# Editing a minibinder against a UPF0033 domain protein

The starting design is a 63-residue, three-helix minibinder that sits against a mostly helical patch of a UPF0033 domain-containing protein from Acetobacteraceae.

Target sequence: MNDALMPEQHNGTSATALDITAEKCPMTFVRTRLALDVLAPGGLLAVRLMGEEPHRNVSRSARALGHSIVADTPQPDGSVVLTIRKKEASPTPA

Starting design: SSVAEVVAALRRMSLDKVRSFLRQAEEMFADFLEHGSSADQERMRQIIIRAKRIVLAEKRANQ

Predicted complex (target, then binder):
Amino acid sequence: MNDALMPEQHNGTSATALDITAEKCPMTFVRTRLALDVLAPGGLLAVRLMGEEPHRNVSRSARALGHSIVADTPQPDGSVVLTIRKKEASPTPA
Amino acid sequence: SSVAEVVAALRRMSLDKVRSFLRQAEEMFADFLEHGSSADQERMRQIIIRAKRIVLAEKRANQ
């Protein structure tokens, strides 16, 4: 059986995976932004990152864009998996 | 990812997304000037310069 390279599922929905543990800022921010750009509205991006600075910058950047952090899961190896839900398409009219 | 790969991806983004990217990148760059390594600063500088060129080219095309 071929093992899928798909990330671990989250909330029963397949999340797009991004591993930036080998990256440092600014590339952690850049890689995350590019992945969020191609994601469907309401979709999930699971970002695996290493270090306090990437954790802070990715979290801050996602929230500034209106996305939400739905999970923040420390890993045994010291990395963290941030699960980001991309905001829905265009704001609902008031 | 190299600077060239990032720029190619930016060229495929909508102008609004490139402007948003540029705003965040400039905020992060100010922090990097104070605390980042010189290699990371140079990569971010090049990305910002190239993103500004994309925005300028699109602005002229829309006139």

The binder's second helix supplies most of the interface: Phe21, Gln24 and Met28 gather around target Phe29, while Lys17, Ser20 and Gln24 hydrogen-bond to target Arg33. The first helix covers target Met27, Val30 and Leu34, and the third reaches target Pro26.

All structures and binding outcomes here are computed, with no measurements behind them. Each trial edits the baseline, the best binder up to that point.

## Trial 1: Gln24→Tyr

Q: Binder Gln24 touches target Phe29 and Leu65 and hydrogen-bonds to target Arg33 and the Ser61 backbone. What does tyrosine do here?

A: Predicted affinity holds about level, and the edit is not kept. Tyrosine lies against the same residues and hydrogen-bonds to target Ser61, but no longer to Arg33. The ring's added surface may offset that loss.

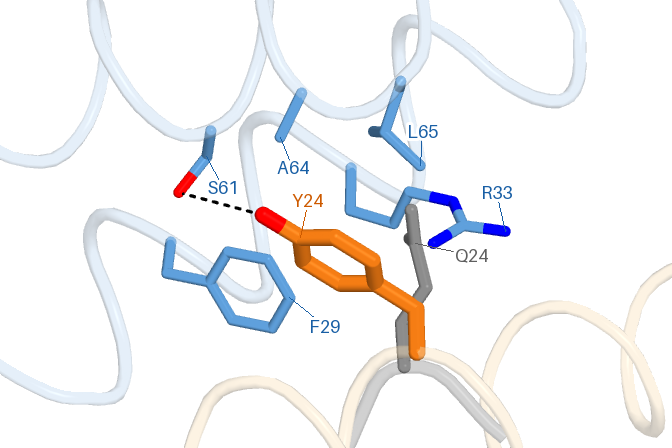
Gln24→Tyr near target Phe29, Arg33, Ser61 and Leu65, with the old binder overlaid on the new pose, the old side chain gray, the new one orange and target residues blue. In every panel, a dashed line is a polar contact in that particular model; only those that persist from model to model count as bonds in the text.

## Trial 2: Lys17→Gly + Gln41→Glu + Arg45→Trp

Q: Binder Lys17 forms a salt bridge with target Asp37 and a backbone hydrogen bond to Arg33, close to target Lys86. Binder Gln41 and Arg45 make no lasting target contact. What if all three change?

A: The variant outperforms the baseline in silico and replaces it. Gly17 keeps the backbone bond, while Glu41 and Trp45 stay off the target. Binder Val6 gains contact with target Leu34, and binder Gln24 adds a hydrogen bond to target Ser61. Relief of repulsion from target Lys86 may outweigh the lost salt bridge, though no edit can be credited alone.

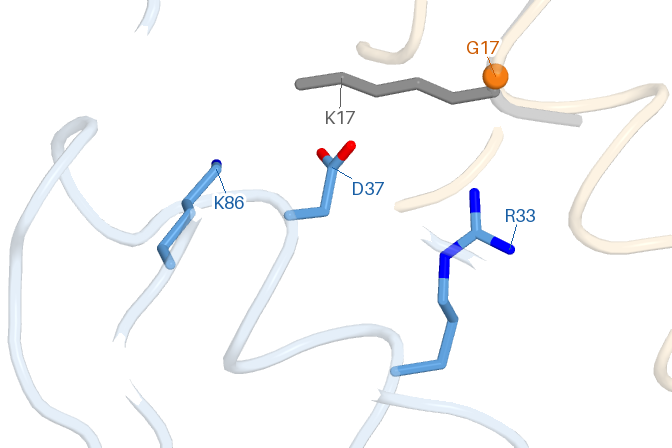
Lys17→Gly with target Arg33, Asp37 and Lys86.

## Trial 3: Ala25→Ser

Q: Binder Ala25 only grazes target Phe29. How does an added hydroxyl fare?

A: Computed binding goes down. The binder cannot be placed reliably, so no contacts explain the result. A polar group may be poorly suited to this spot beside an aromatic ring.

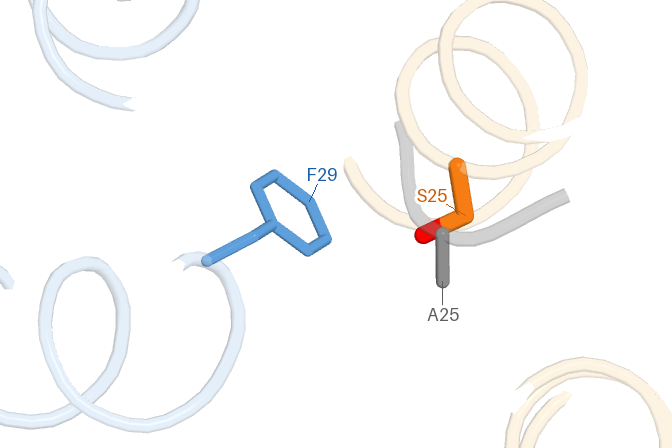
Ala25→Ser beside target Phe29.

## Trial 4: Met13→Gln + Phe32→Met + Ile47→Pro

Q: Binder Met13, Phe32 and Ile47 rest against target Asp37, Cys25 and Met27, respectively. What follows from replacing them together?

A: The combination is predicted to be harmful. Gln13 hydrogen-bonds to target Asp37, but Met32 and Pro47 have no hold on the target. The binder shifts, and its Gly17 loses the bond to target Arg33. Proline may distort the third helix, although its effect is not isolated.

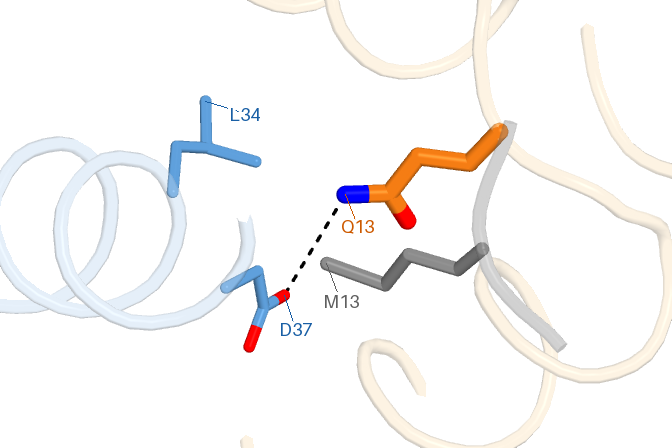
Met13→Gln with target Leu34 and Asp37.

## Trial 5: Leu15→Glu

Q: Binder Leu15, in the second helix, has no regular contact with the target. Does a charge here matter?

A: Predicted affinity falls. Glu15 also stays clear of the target, yet the binder moves and its Gly17 loses the bond to target Arg33. Leucine may help hold the binder's own helices in position.

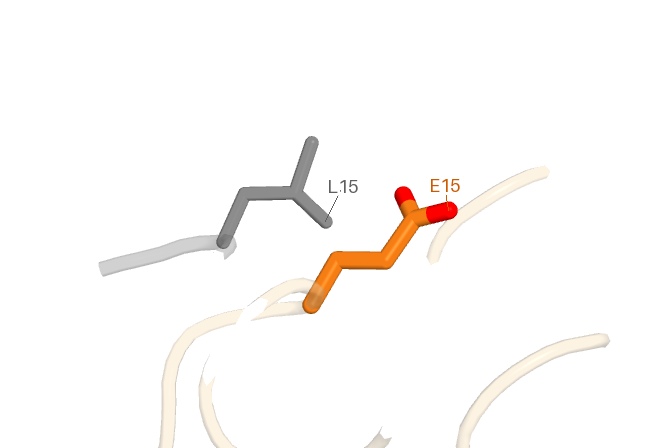
Leu15→Glu, with no target residue near enough to draw.

## Trial 6: Arg43→Ile

Q: Binder Arg43, in the third helix, leans on target Met27. What happens with a shorter, nonpolar side chain?

A: Predicted affinity rises sharply, and this design becomes the baseline. Ile43 sits against target Pro26, binder Ser2 and Val6 take up target Met27, and binder Asp31 gains a salt bridge to target Arg56. Some contacts go, including binder Val6 with target Leu34. Isoleucine probably suits this hydrophobic patch better than a flexible, charged arginine.

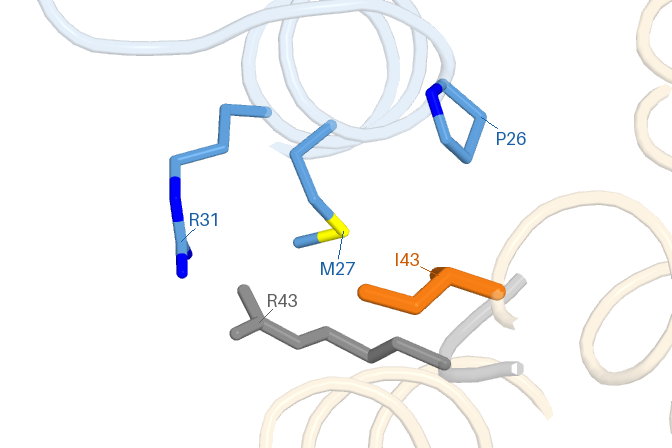
Arg43→Ile with target Pro26, Met27 and Arg31.

## Trial 7: Asp31→Glu

Q: Binder Asp31 pairs with target Arg56 and hydrogen-bonds to Asn57, near the target's like-charged Glu53. What does a longer acid do?

A: It underperforms in silico. Glu31 pairs with target Arg60 instead, and binder His35 and Ser37 leave target Arg56 and Glu53. The extra reach seems to steer the charge to another partner at its neighbors' expense.

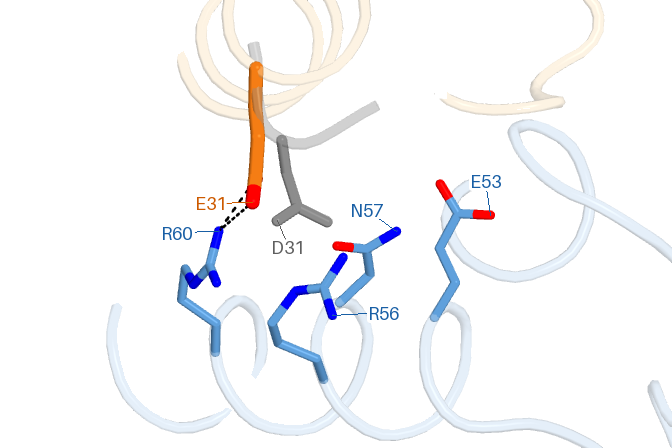
Asp31→Glu among target Glu53, Arg56, Asn57 and Arg60.

## Trial 8: Ala39→Pro

Q: Binder Ala39 touches target Cys25 from the loop between the second and third helices. How does proline compare?

A: It is computed to be strongly unfavorable. Pro39 still touches target Cys25 and binder Asp40 gains contact with target Lys24, but binder Met44 loses Cys25. These modest changes hardly explain the drop; proline may restrict the loop's shape.

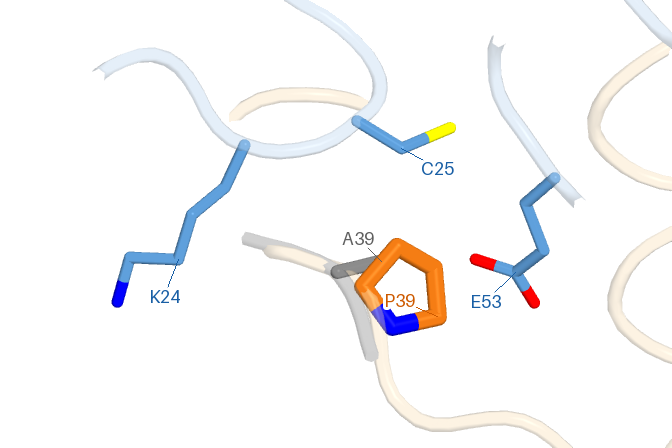
Ala39→Pro with target Lys24, Cys25 and Glu53.

## Trial 9: Asp40→Glu

Q: In the same loop, binder Asp40 makes a backbone-to-backbone hydrogen bond with target Cys25. What if its side chain grows?

A: Computed binding goes down steeply. Glu40 touches target Cys25 and Pro26, but the backbone bond is gone, as are binder Asp31's links to target Arg56 and Asn57. Aspartate often stabilizes turns and may set up the backbone for that bond.

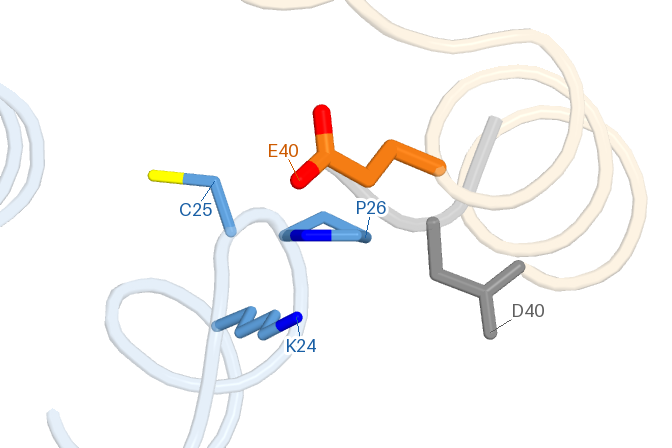
Asp40→Glu beside target Lys24, Cys25 and Pro26.

## Trial 10: His35→Ser

Q: Binder His35 lies against target Arg56 at the end of the second helix. How does a small polar residue perform?

A: Predicted affinity falls a long way. Ser35 makes no lasting contact, binder Asp31 loses target Arg56 and Asn57, and binder Ser37 loses target Glu53. The histidine ring may hold the target's arginine in place for the salt bridge.

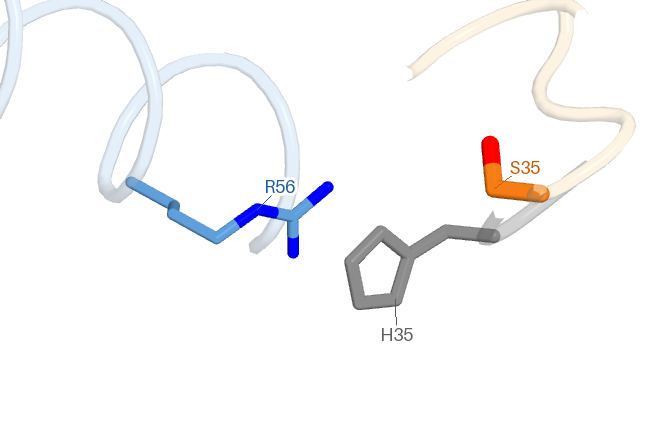
His35→Ser with target Arg56.

## Trial 11: Leu15→Glu + Ala25→Ser + Ile54→Asn

Q: Binder Leu15 and Ile54 lie off the interface, and Ala25 just brushes target Phe29. What comes of making all three polar?

A: The set is computed to be unfavorable. Ser25 still brushes target Phe29, and the other two remain out of contact. The binder shifts, its Ser2 and Val6 leave target Met27, and its Glu41 nears the like-charged target Glu53. Disturbed packing within the binder is a plausible cause, consistent with the shift from Leu15→Glu alone.

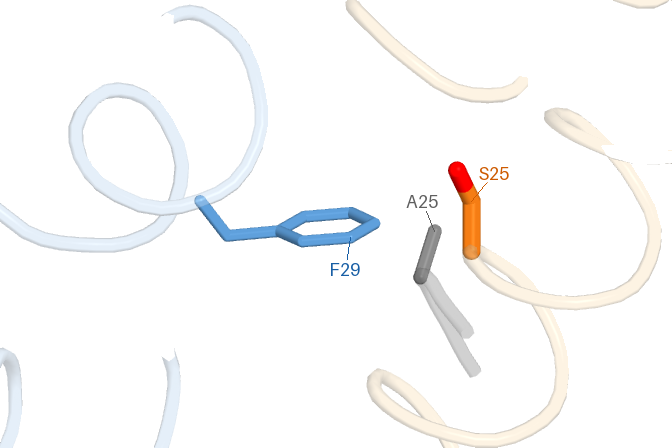
Ala25→Ser next to target Phe29.

## Trial 12: Met44→Phe

Q: Binder Met44 nestles against target Cys25 and Pro26. What does an aromatic ring do there?

A: The variant underperforms by a wide margin in silico. Phe44 keeps both contacts, but binder Asp31 loses its hydrogen bond to target Asn57, and binder His35 and Ser37 part from target Arg56 and Glu53. The rigid ring may push this region out of alignment.

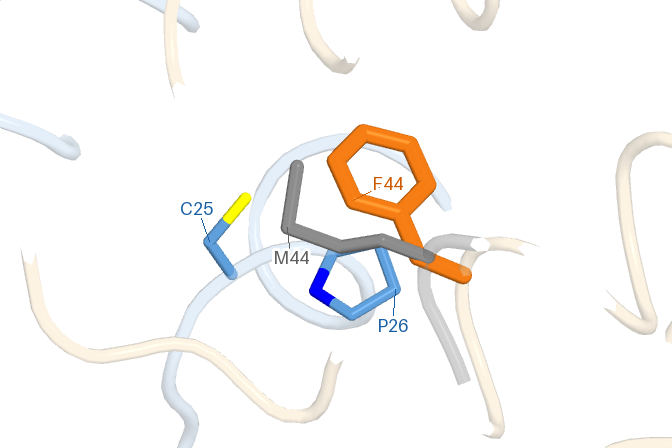
Met44→Phe with target Cys25 and Pro26.

## Trial 13: Gln24→Tyr

Q: Binder Gln24 now touches target Phe29, Ser61 and Leu65 and hydrogen-bonds to Arg33 and Ser61. How does tyrosine fare on this baseline?

A: Here it is predicted to be very harmful. Tyr24 touches target Ala64 and Leu65 and makes none of those hydrogen bonds. Binder Met28 loses target Cys25 and Pro26, and binder Asp31 loses its salt bridge. The edit was about neutral in the starting design, so the current fit may leave less room for the ring.

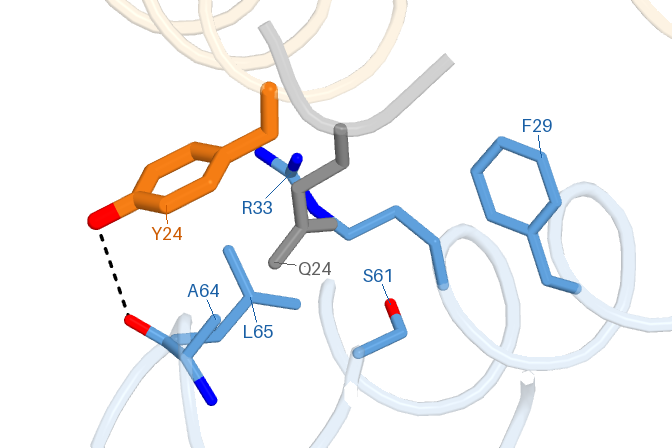
Gln24→Tyr with target Phe29, Arg33, Ser61, Ala64 and Leu65.

## Trial 14: Glu5→Pro + Phe21→Trp + Asp40→Thr

Q: Binder Glu5 pairs with target Arg31, binder Phe21 covers target Phe29, Val30 and Arg33, and binder Asp40 bonds to the target Cys25 backbone. What if all are replaced?

A: Predicted affinity falls sharply, and no dependable model of the complex emerges. A proline in a helix, a larger central ring or an altered loop could each contribute, and their effects cannot be separated.

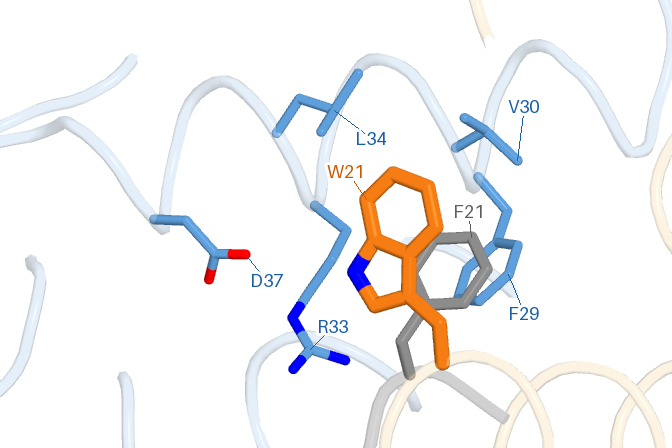
Phe21→Trp with target Phe29, Val30, Arg33 and Leu34.

## Trial 15: Asp16→Glu + Arg19→Glu + Asp40→Glu

Q: Binder Asp16 and Arg19 have no persistent target partner, while Asp40 holds the backbone of target Cys25. What does glutamate do at all three sites?

A: Computed binding goes far down. Glu16 and Glu19 stay off the target, and Glu40 touches target Cys25 without the backbone bond. Binder Asp31 loses its bond to target Asn57. Asp40→Glu behaves similarly alone and may be enough to explain this.

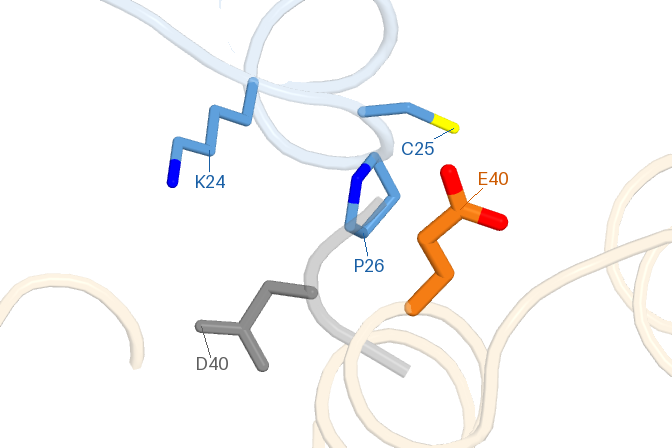
Asp40→Glu with target Lys24, Cys25 and Pro26.

## Trial 16: Ile47→Leu

Q: Binder Ile47 meets target Pro26. Does moving the side chain's branch point make a difference?

A: The edit is computed to be highly unfavorable. Leu47 reaches target Val30 as well as Pro26, but binder Ser2, Asp31 and Met44 lose their links to target Met27, Asn57 and Cys25, respectively. The new shape may buy local contact at the cost of the wider fit.

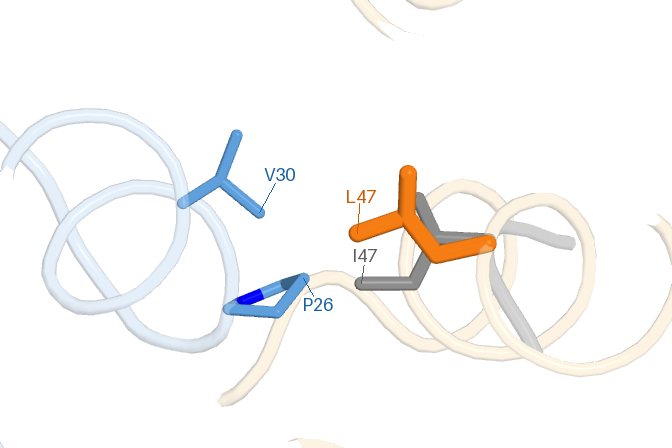
Ile47→Leu near target Pro26 and Val30.

## Trial 17: Arg23→Asn + Gly36→His + Ile54→Asn

Q: Binder Arg23, Gly36 and Ile54 all lack sustained target contact. What is the effect of changing them together?

A: The variant greatly underperforms in silico, and its position on the target is uncertain. The binder's loop may need glycine's flexibility, or its fold may need Ile54, but neither idea is tested alone.

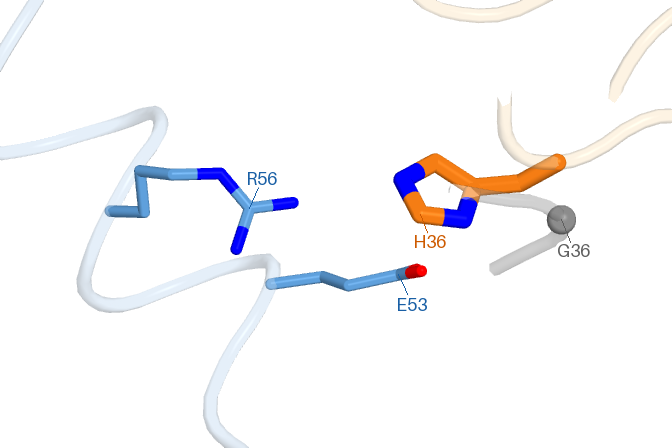
Gly36→His with target Glu53 and Arg56.

## Lys17→Gly + Gln41→Glu + Arg43→Ile + Arg45→Trp

The best design overall carries the edits of trials 2 and 6. It far outperforms the start in silico, and its interface is modelled with confidence.

Final design: SSVAEVVAALRRMSLDGVRSFLRQAEEMFADFLEHGSSADEEIMWQIIIRAKRIVLAEKRANQ

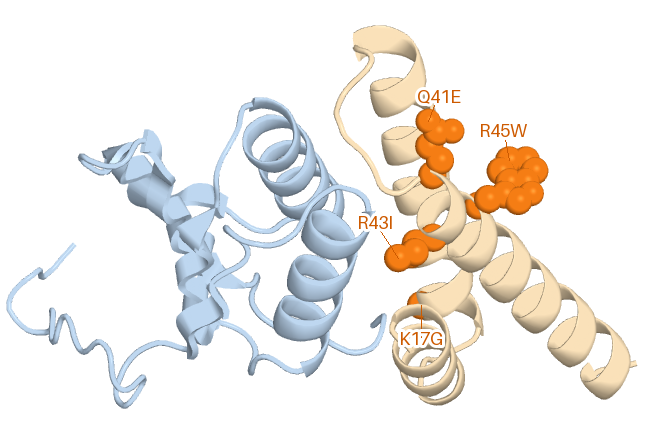
The whole final complex, with the target pale blue, the binder pale orange and side chains that differ from the start as orange spheres.

The predictions favor closely fitted nonpolar side chains over the target's Cys25, Pro26, Met27, Phe29 and Val30. On the binder, that means aromatic Phe21, flexible Met28 and Met44, and branched Val6, Ile43 and Ile47. Isoleucine in place of arginine at binder position 43 is the clearest single gain.

Around this patch, they favor polar groups of a particular reach. Binder Ser20 and Gln24 hydrogen-bond to target Arg33, with Gln24 also holding target Ser61. Binder Asp31 engages target Arg56 and Asn57, apparently supported by binder His35. In the binder's loop, Asp40 preserves the backbone bond to target Cys25.

The predictions argue against longer acids at binder positions 31 and 40, aromatic rings at 24 and 44, serine at 25 or 35, proline at 39, leucine at 47 and glutamate at 15. Even conservative swaps can cost contacts elsewhere, so predicted binding to this target depends on side-chain shape as well as chemistry.